The surface this binder covers lies on a DUF2442 domain-containing protein from Parerythrobacter jejuensis. It takes in a pair of strands, the turn between them and a neighbouring helical stretch, with charged residues scattered around nonpolar side chains and exposed backbone.

Target sequence: MTSSENNAGTTIRNLRLVDGCIEAELTDGGLVSVPIAWYPRLARAEVEALNNWRLHPGGGGIRWPDIDEDLSLDGMRRGAPSPET

The binder is a helical minibinder of 94 residues.

Starting sequence: MSRKEEFKRLFKLFYELFLKINKELKSGGEPSEEDKDSVGSLLTALVALTQPERLSRFEARWKATKREGPEALRAFLNSSMAFYIQYYKENYEN

Predicted structure:
């Protein structure tokens, strides 16, 4: 067990796109990986729009402004797409 | 040849083939098996040059992608292009 039992302190430090996946590096050294295909807007996006991501303030999620898409760390950890898709 | 020069040569070839395949996918077509094999070889070379510890994971993901069809192929190639654009910035632009 890591010190990640208290999720209030674990946030996203960095992100990369690789091999069809979104990989989020966490502040506790962990990694969360989800397929891009789970997120239809990201799957259809152009390369420049995919690379233009930014962390939410506080590091709890990621926003792609050119695609109008947001992912939360909690959603990525559950391994589920957005509720309505 | 330096690692930077080798990367730029491989990336240029990948970019050219990426544009060809992407054009075919956008028109509702499918790339030839030859073009899929060529882009797979170029990506294998890029992984070997930049992140050799990922070769096994890359090969497994690429094999699965070829079986999953055009949407999976598009996502794989777009994320690969995005990755190597960022790789260049982080490793060679200063």
């Amino acid at each position: 067990m890591t010190s990640s039992e208290n999720n209030a302190g674990t946030t996203i430090r960095n992100l990369r796109l690789v091999d069809g996946c979104i990989e989020a590096e966490l502040t506790d050294g962990g990694l969360v990986s989800v397929p891009i295909a789970w997120y239809p807007r990201l799957a259809r996006a152009e390369v420049e729009a995919l690379n233009n991501w930014r962390l939410h303030p506080g590091g709890g999620g990621i926003r792609w402004p050119d695609i109008d898409e947001d992912l939360s760390l909690d959603g990525m950890r559950r391994g589920a797409p957005s509720p309505e898709t | 040849m330096s690692r930077k020069e080798e990367f730029k040569r491989l990336f240029k070839l990948f970019y050219e083939l990426f544009l060809k395949i992407n054009k075919e996918l956008k028109s509702g077509g499918e790339p030839s098996e030859e073009d899929k094999d060529s882009v797979g070889s170029l990506l294998t070379a890029l992984v070997a040059l930049t992140q050799p510890e990922r070769l096994s994971r890359f090969e497994a993901r690429w094999k699965a992608t070829k079986r999953e069809g055009p949407e999976a192929l598009r996502a794989f190639l777009n994320s690969s292009m995005a990755f190597y654009i960022q790789y260049y910035k982080e490793n060679y632009e200063n």

All structures and outcomes here are computed, by comparing predicted interfaces, and none is measured. Each variant carries replacements in the binder and is compared with the baseline, the best design up to that point.

Q: What happens when F76N and I85T are made in the binder's fourth helix?

A: The variant comes out behind in the prediction. Phe76 rests against target Asp19, and asparagine keeps that contact while adding a hydrogen bond to its backbone. Position 85, already peripheral, loses its faint contact with target Val47, and binder Ala82 leaves target Leu17. Lost nonpolar surface may outweigh the new bond, though either replacement could be responsible.

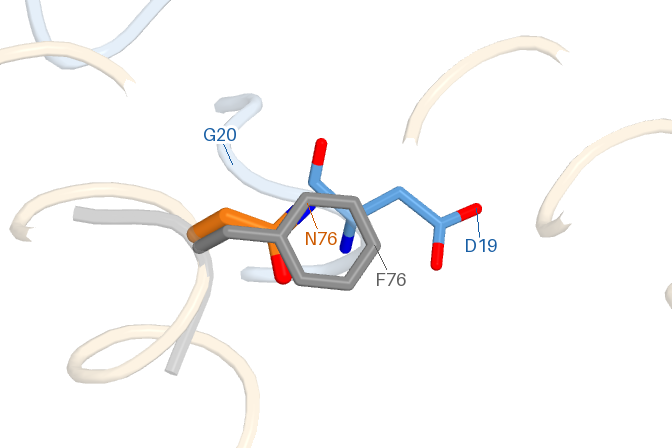
F76N beside target Asp19 and Gly20, with the old side chain in gray, the new one in orange and target residues in blue. Each close-up shows one of several predicted models, with close polar atoms joined by dashes; the discussion ignores those that don't recur across predictions.

Q: How do Q51E, in a binder loop, and R54I, in the third helix, fare together?

A: Predicted affinity falls. Gln51 only grazes target Arg16, whereas glutamate forms a salt bridge with it. Isoleucine, however, gives up Arg54's salt bridge to target Asp19 and hardly reaches the surface. Binder Arg57 picks up a bridge to Asp19, but the starting design remains the baseline.

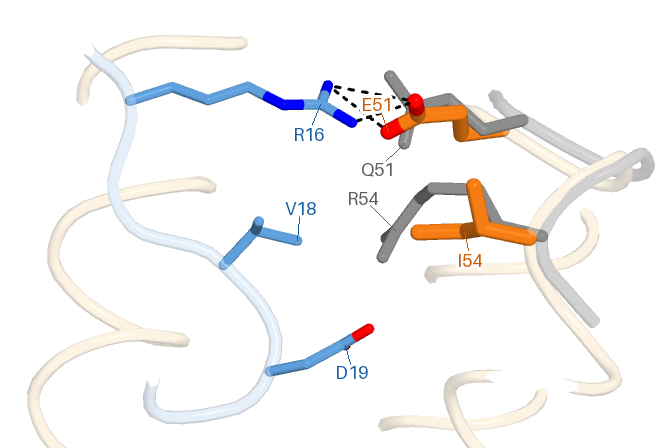
R54I and Q51E with target Arg16, Val18 and Asp19.

Q: What does Q51E do alone?

A: The modelled interaction gets stronger. Glu51 again pairs with target Arg16, while binder Arg54 stays in place and now also lies against target Val18. Matching opposite charges appears to help, and the comparison points to R54I as the cost in the previous variant. Q51E joins the baseline.

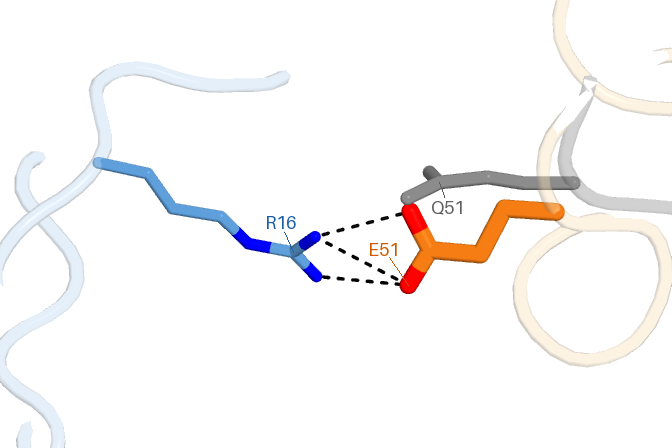
Q51E with target Arg16.

Q: What is the effect of A82T in the fourth helix?

A: This variant falls behind in the prediction. The backbone of Ala82 hydrogen-bonds to target Asn51, but threonine merely leans on that residue. Its branched side chain, which is also less comfortable in a helix, may prevent the close approach the bond requires. Alanine stays.

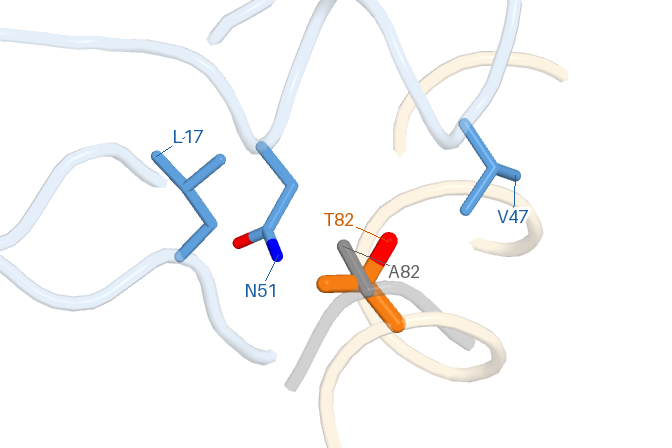
A82T among target Leu17, Val47 and Asn51.

Q: How does the binder respond to F76Y with I85M?

A: Its predicted affinity drops. Tyrosine keeps phenylalanine's contacts with target Asp19 and Gly20 and adds a hydrogen bond to Asp19. Methionine, like isoleucine, only skims target Val47 and Asn51. The contacts do not explain the decline, and the baseline is unchanged.

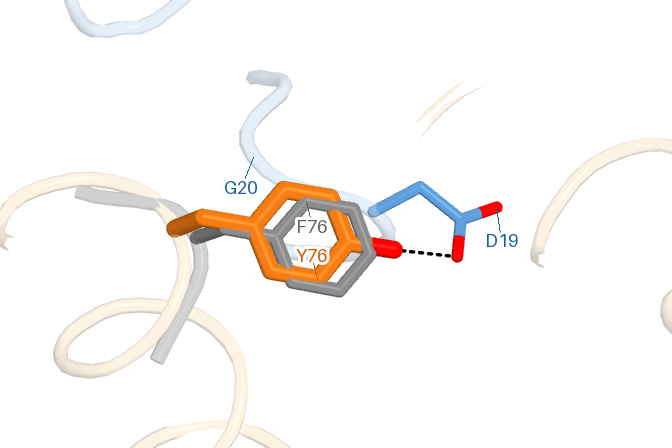
F76Y with target Asp19 and Gly20.

Q: What follows from A75G and S79N, a turn apart on the fourth helix?

A: The pair comes out ahead in the prediction. Ser79 touches target Leu17 and hydrogen-bonds to the backbone of Gly20. Asparagine extends this to the backbones of target Val18 and Cys21, and also nestles against Ile36. Its amide can both donate and accept hydrogen bonds, which suits an exposed turn.

Glycine gives up most of Ala75's contact with target Ile36, while binder Asn78 gains a bond to the backbone of target Ala43. Removing the methyl group may let the helix settle closer, but the two effects are not separated. Both replacements are carried forward.

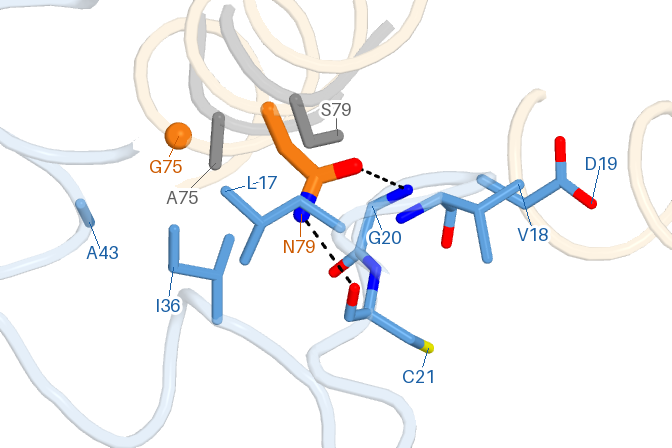
S79N and A75G with target Leu17 through Cys21, Ile36 and Ala43.

Q: What about G75A combined with N78S?

A: The modelled interaction weakens. Asn78 hydrogen-bonds to the backbones of target Ala43 and Ala45, whereas the shorter serine makes no lasting contact. The restored Ala75 just brushes target Gly20 and Ala37. Binder Arg74 and Met81 also lose their hold on target Arg44 and Val47, suggesting that this side of the interface loosens. Neither replacement is kept.

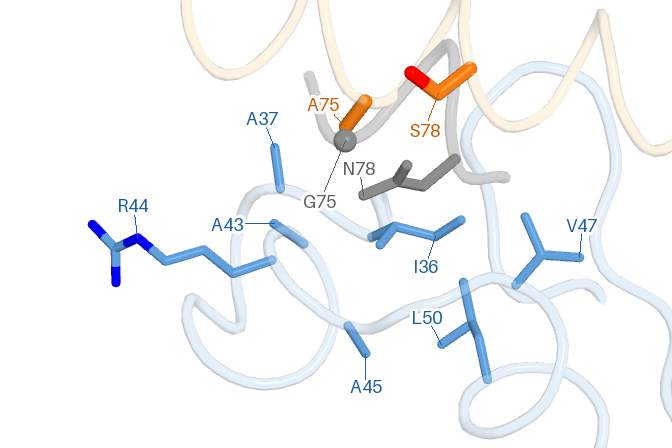
N78S and G75A near target Ile36, Ala37, Ala43 and Ala45.

Q: What do E71L and F83H, toward opposite ends of the fourth helix, produce?

A: Predicted affinity rises. In the baseline, Glu71 forms a salt bridge with target Arg44. Leucine trades it for a snug fit against Pro40, Ala43 and Arg44, whose carbon atoms offer a nonpolar patch. Histidine keeps Phe83's contacts with target Leu17 and Val18 and adds a hydrogen bond to the Leu17 backbone. Either change could supply the gain, and both enter the baseline.

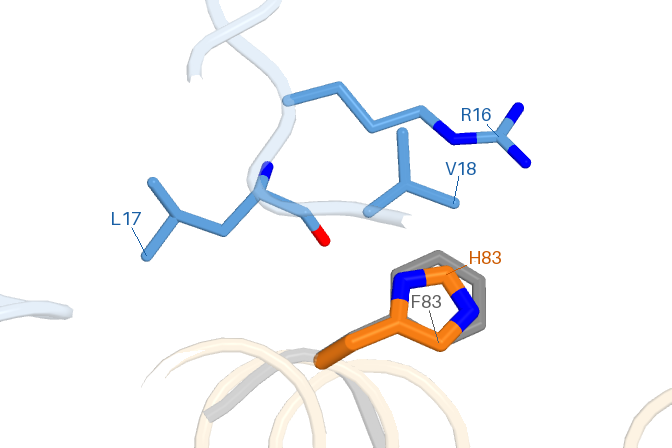
F83H beside target Arg16, Leu17 and Val18.

Q: Where do L71R and G75P leave the design?

A: They leave it behind the baseline in the prediction. Arg71 finds no stable partner on the patch leucine covered, perhaps because target Arg44 repels it. Proline touches target Ala43 more fully than glycine does, but can distort a helix. Binder Arg74 also abandons target Arg44 for a salt bridge with Glu46, and binder Phe18 loses target Val47.

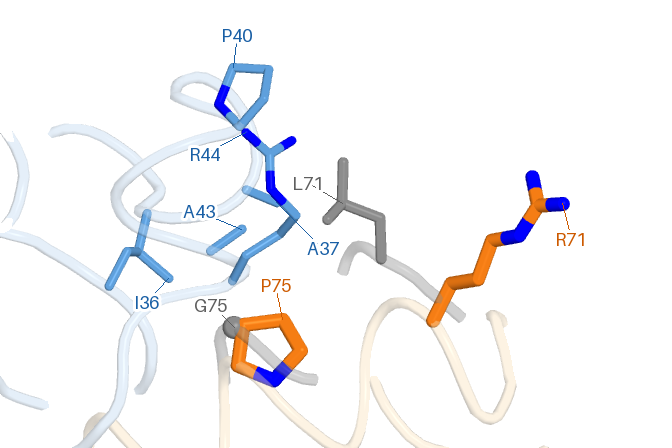
L71R and G75P near target Pro40, Ala43 and Arg44.

Q: What comes of A72Y and H83L in the same helix?

A: Predicted affinity holds about level. Tyrosine lies against target Ala37, which Ala72 scarcely reaches. Leu83 keeps contact with target Val18 but loses histidine's contact and hydrogen bond with Leu17. A gain may offset a loss, or both may matter little. The baseline stands.

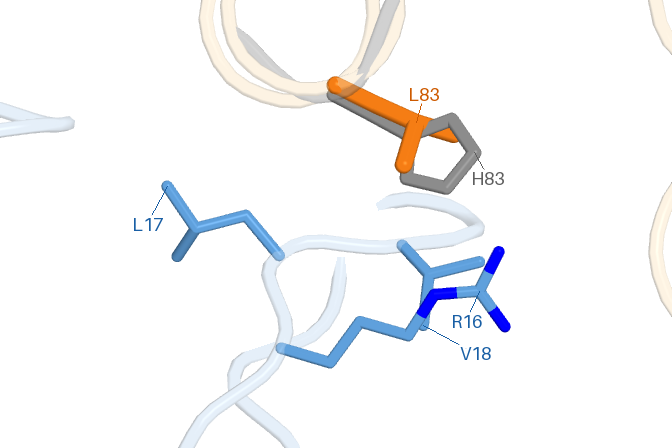
H83L with target Arg16, Leu17 and Val18.

Q: How does the prediction treat R54L with L71Y?

A: The modelled interaction gets much weaker. Leu54 forfeits arginine's salt bridge to target Asp19 and its contact with Val18, echoing R54I. Tyr71 still covers target Pro40 and Ala43, but shifts from Arg44 toward Ala37 and hydrogen-bonds to that residue's backbone. Binder Asn79 also loses some contact with target Val18. The missing bridge is a plausible cause, though the bulky ring may contribute.

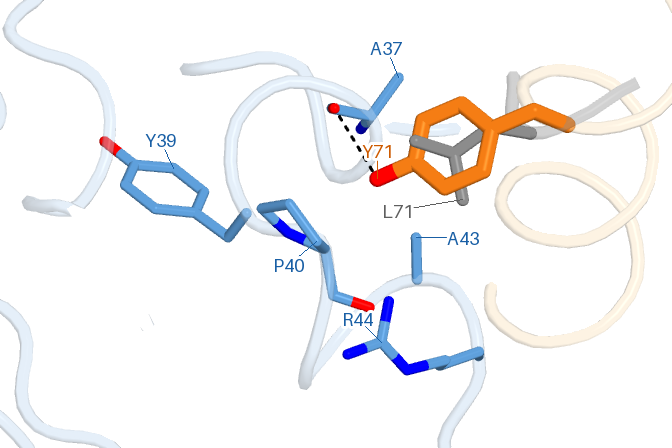
L71Y among target Ala37, Pro40, Ala43 and Arg44.

Q: What happens with E51S and A72Q?

A: The variant comes out about even in the prediction and is not adopted. Serine drops Glu51's salt bridge to target Arg16, while glutamine makes fuller contact with target Ala37 than alanine does. Since the bridge appeared helpful earlier, either Gln72 compensates or the bridge matters less in this baseline.

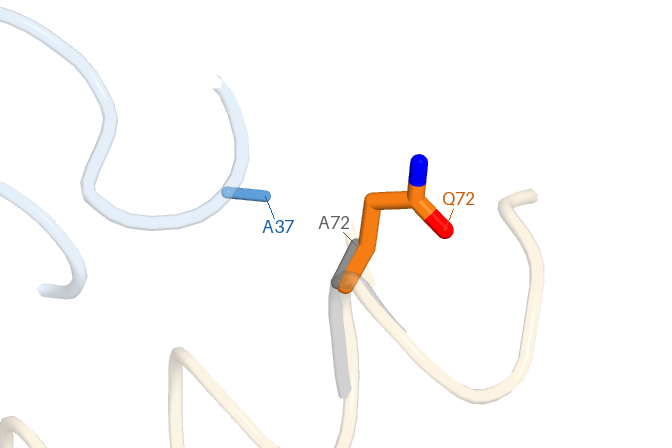
A72Q beside target Ala37.

Q: What is the result of pairing L71R with N79E?

A: Predicted affinity falls sharply. Arginine again fails to cover leucine's patch, making only glancing contact with target Ala37 and Pro40. Glu79 keeps most of asparagine's contacts but loses the hydrogen bond to the backbone of target Cys21. A carboxylate normally cannot donate hydrogen bonds, and this one brings negative charge into a close-fitting site near target Asp19. Both replacements may be costly.

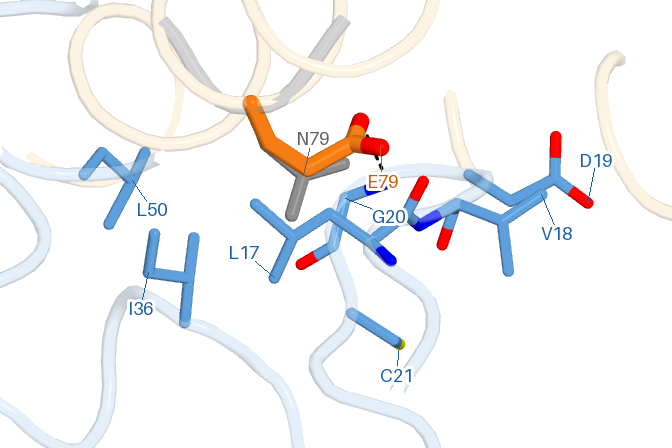
N79E with target Leu17 through Cys21 and Ile36.

Q: What does R57Q do in the third helix?

A: The modelled interaction is essentially unchanged. Arg57 forms salt bridges with target Asp19 and Glu23 but also sits near the positive Arg16. Glutamine removes both the attraction and the repulsion and hydrogen-bonds to Asp19, while binder Phe58 and Asn79 add contacts with that same residue. These changes may roughly cancel. The baseline keeps arginine.

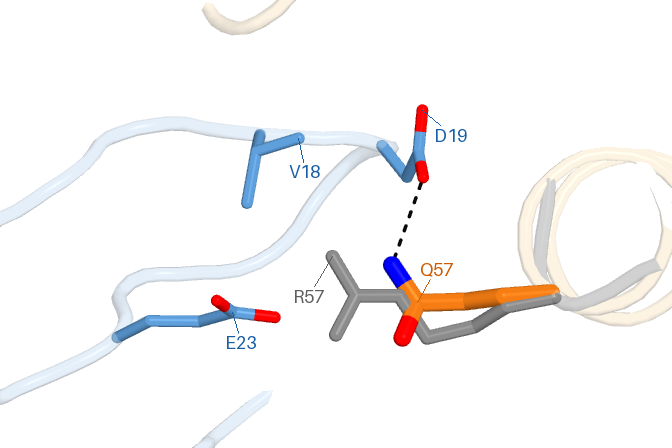
R57Q with target Val18, Asp19 and Glu23.

Q: How do R54Y and R61S, also in the third helix, compare with the baseline?

A: Together they come out behind in the prediction. Tyr54 has only slight contact with target Arg16 and Asp19, and the salt bridge is gone. Arg61 stretches across target Asp19 and Cys21 to hydrogen-bond with Ser33, whereas serine manages only a bond to the Asp19 backbone. Removing both positive charges beside this acidic residue probably hurts.

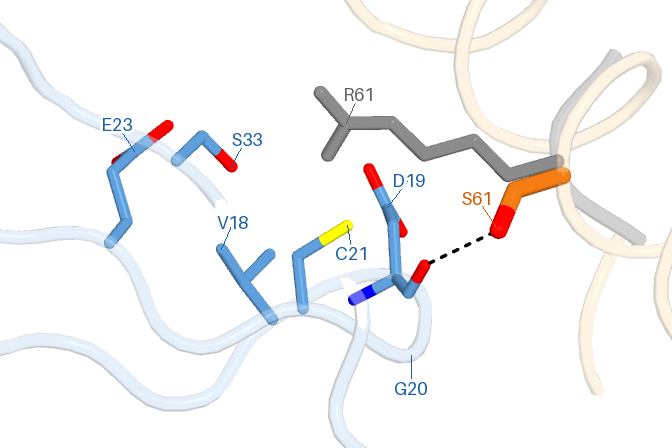
R61S near target Asp19, Cys21 and Ser33.

Q: What happens when L71E accompanies G75Y?

A: Predicted affinity declines. Glutamate gives up leucine's nonpolar contacts without recovering its earlier salt bridge to target Arg44. Tyrosine now lies against target Ala43 and Arg44, which glycine left largely untouched, and binder Arg74 loses its bond to the Arg44 backbone. The large ring may be crowding its neighbours out of position.

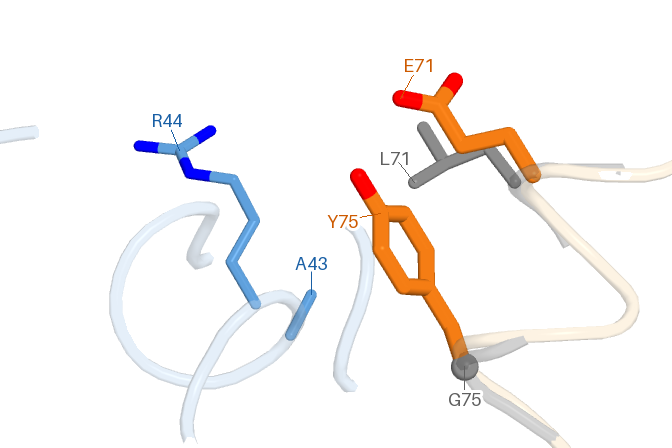
L71E and G75Y with target Ala43 and Arg44, the old binder laid onto the new pose.

Q: What do R54K and A82M give?

A: The variant comes out far behind in the prediction. The binder cannot be placed reliably on the target, so its new contacts are unknown. Lysine keeps the charge of Arg54 but lacks its broad hydrogen-bonding group, and methionine adds bulk where Ala82 closely approaches target Asn51. Crowding would fit the A82T result, but either replacement could be responsible.

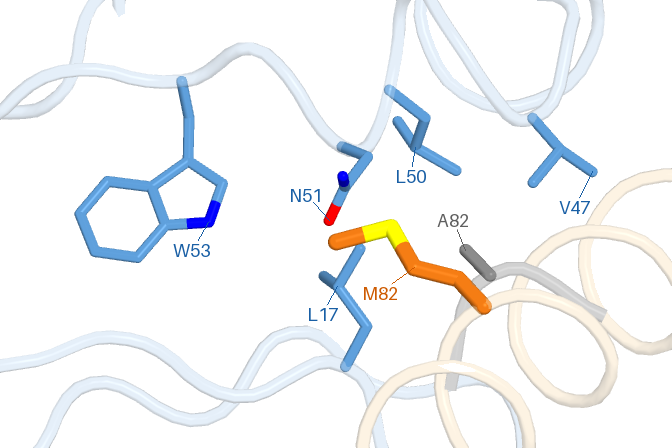
A82M with target Leu17, Val47, Leu50, Asn51 and Trp53.

The best design overall carries Q51E, E71L, A75G, S79N and F83H. It comes out far ahead of the start in the prediction, with a confidently modelled interface.

Final sequence: MSRKEEFKRLFKLFYELFLKINKELKSGGEPSEEDKDSVGSLLTALVALTEPERLSRFEARWKATKREGPLALRGFLNNSMAHYIQYYKENYEN

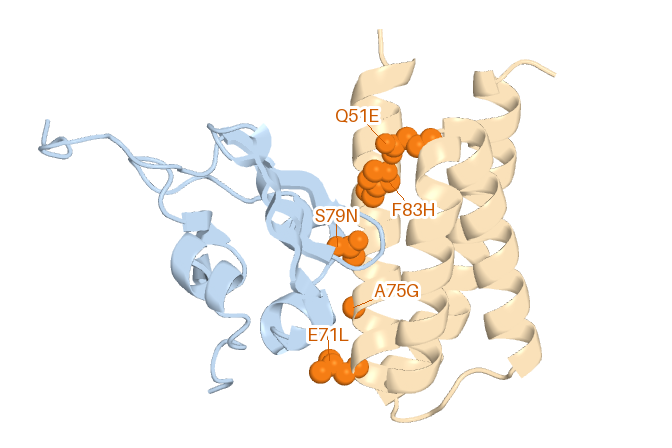
The whole final complex, with the target in pale blue, the binder in pale orange and side chains that differ from the start as orange spheres.

The predictions favor a binder whose fourth helix sits close to the target and hydrogen-bonds to its exposed backbone. Binder Asn79 serves the turn from target Val18 to Cys21, and Asn78 serves target Ala43 and Ala45. Small residues appear to suit binder positions 75 and 82, with glycine and alanine preferred. Nonpolar contact comes from binder Leu71 on target Pro40, Ala43 and Arg44, Phe76 at the turn, and Phe18 and Met81 on target Val47.

Among the charged residues, the predictions favor keeping binder Arg54 against target Asp19, with Arg61 nearby. An acid at binder position 51 complements target Arg16 but may be dispensable, and positions 57, 72 and 83 seem tolerant.

The changes to avoid are replacing binder Arg54, shortening Asn78, placing charge at 71 or 79, and adding bulk at 75 or 82. Most of these were tried only in pairs, so their individual costs are inferred. An added hydrogen bond is no guarantee of higher predicted affinity, as both variants at position 76 show.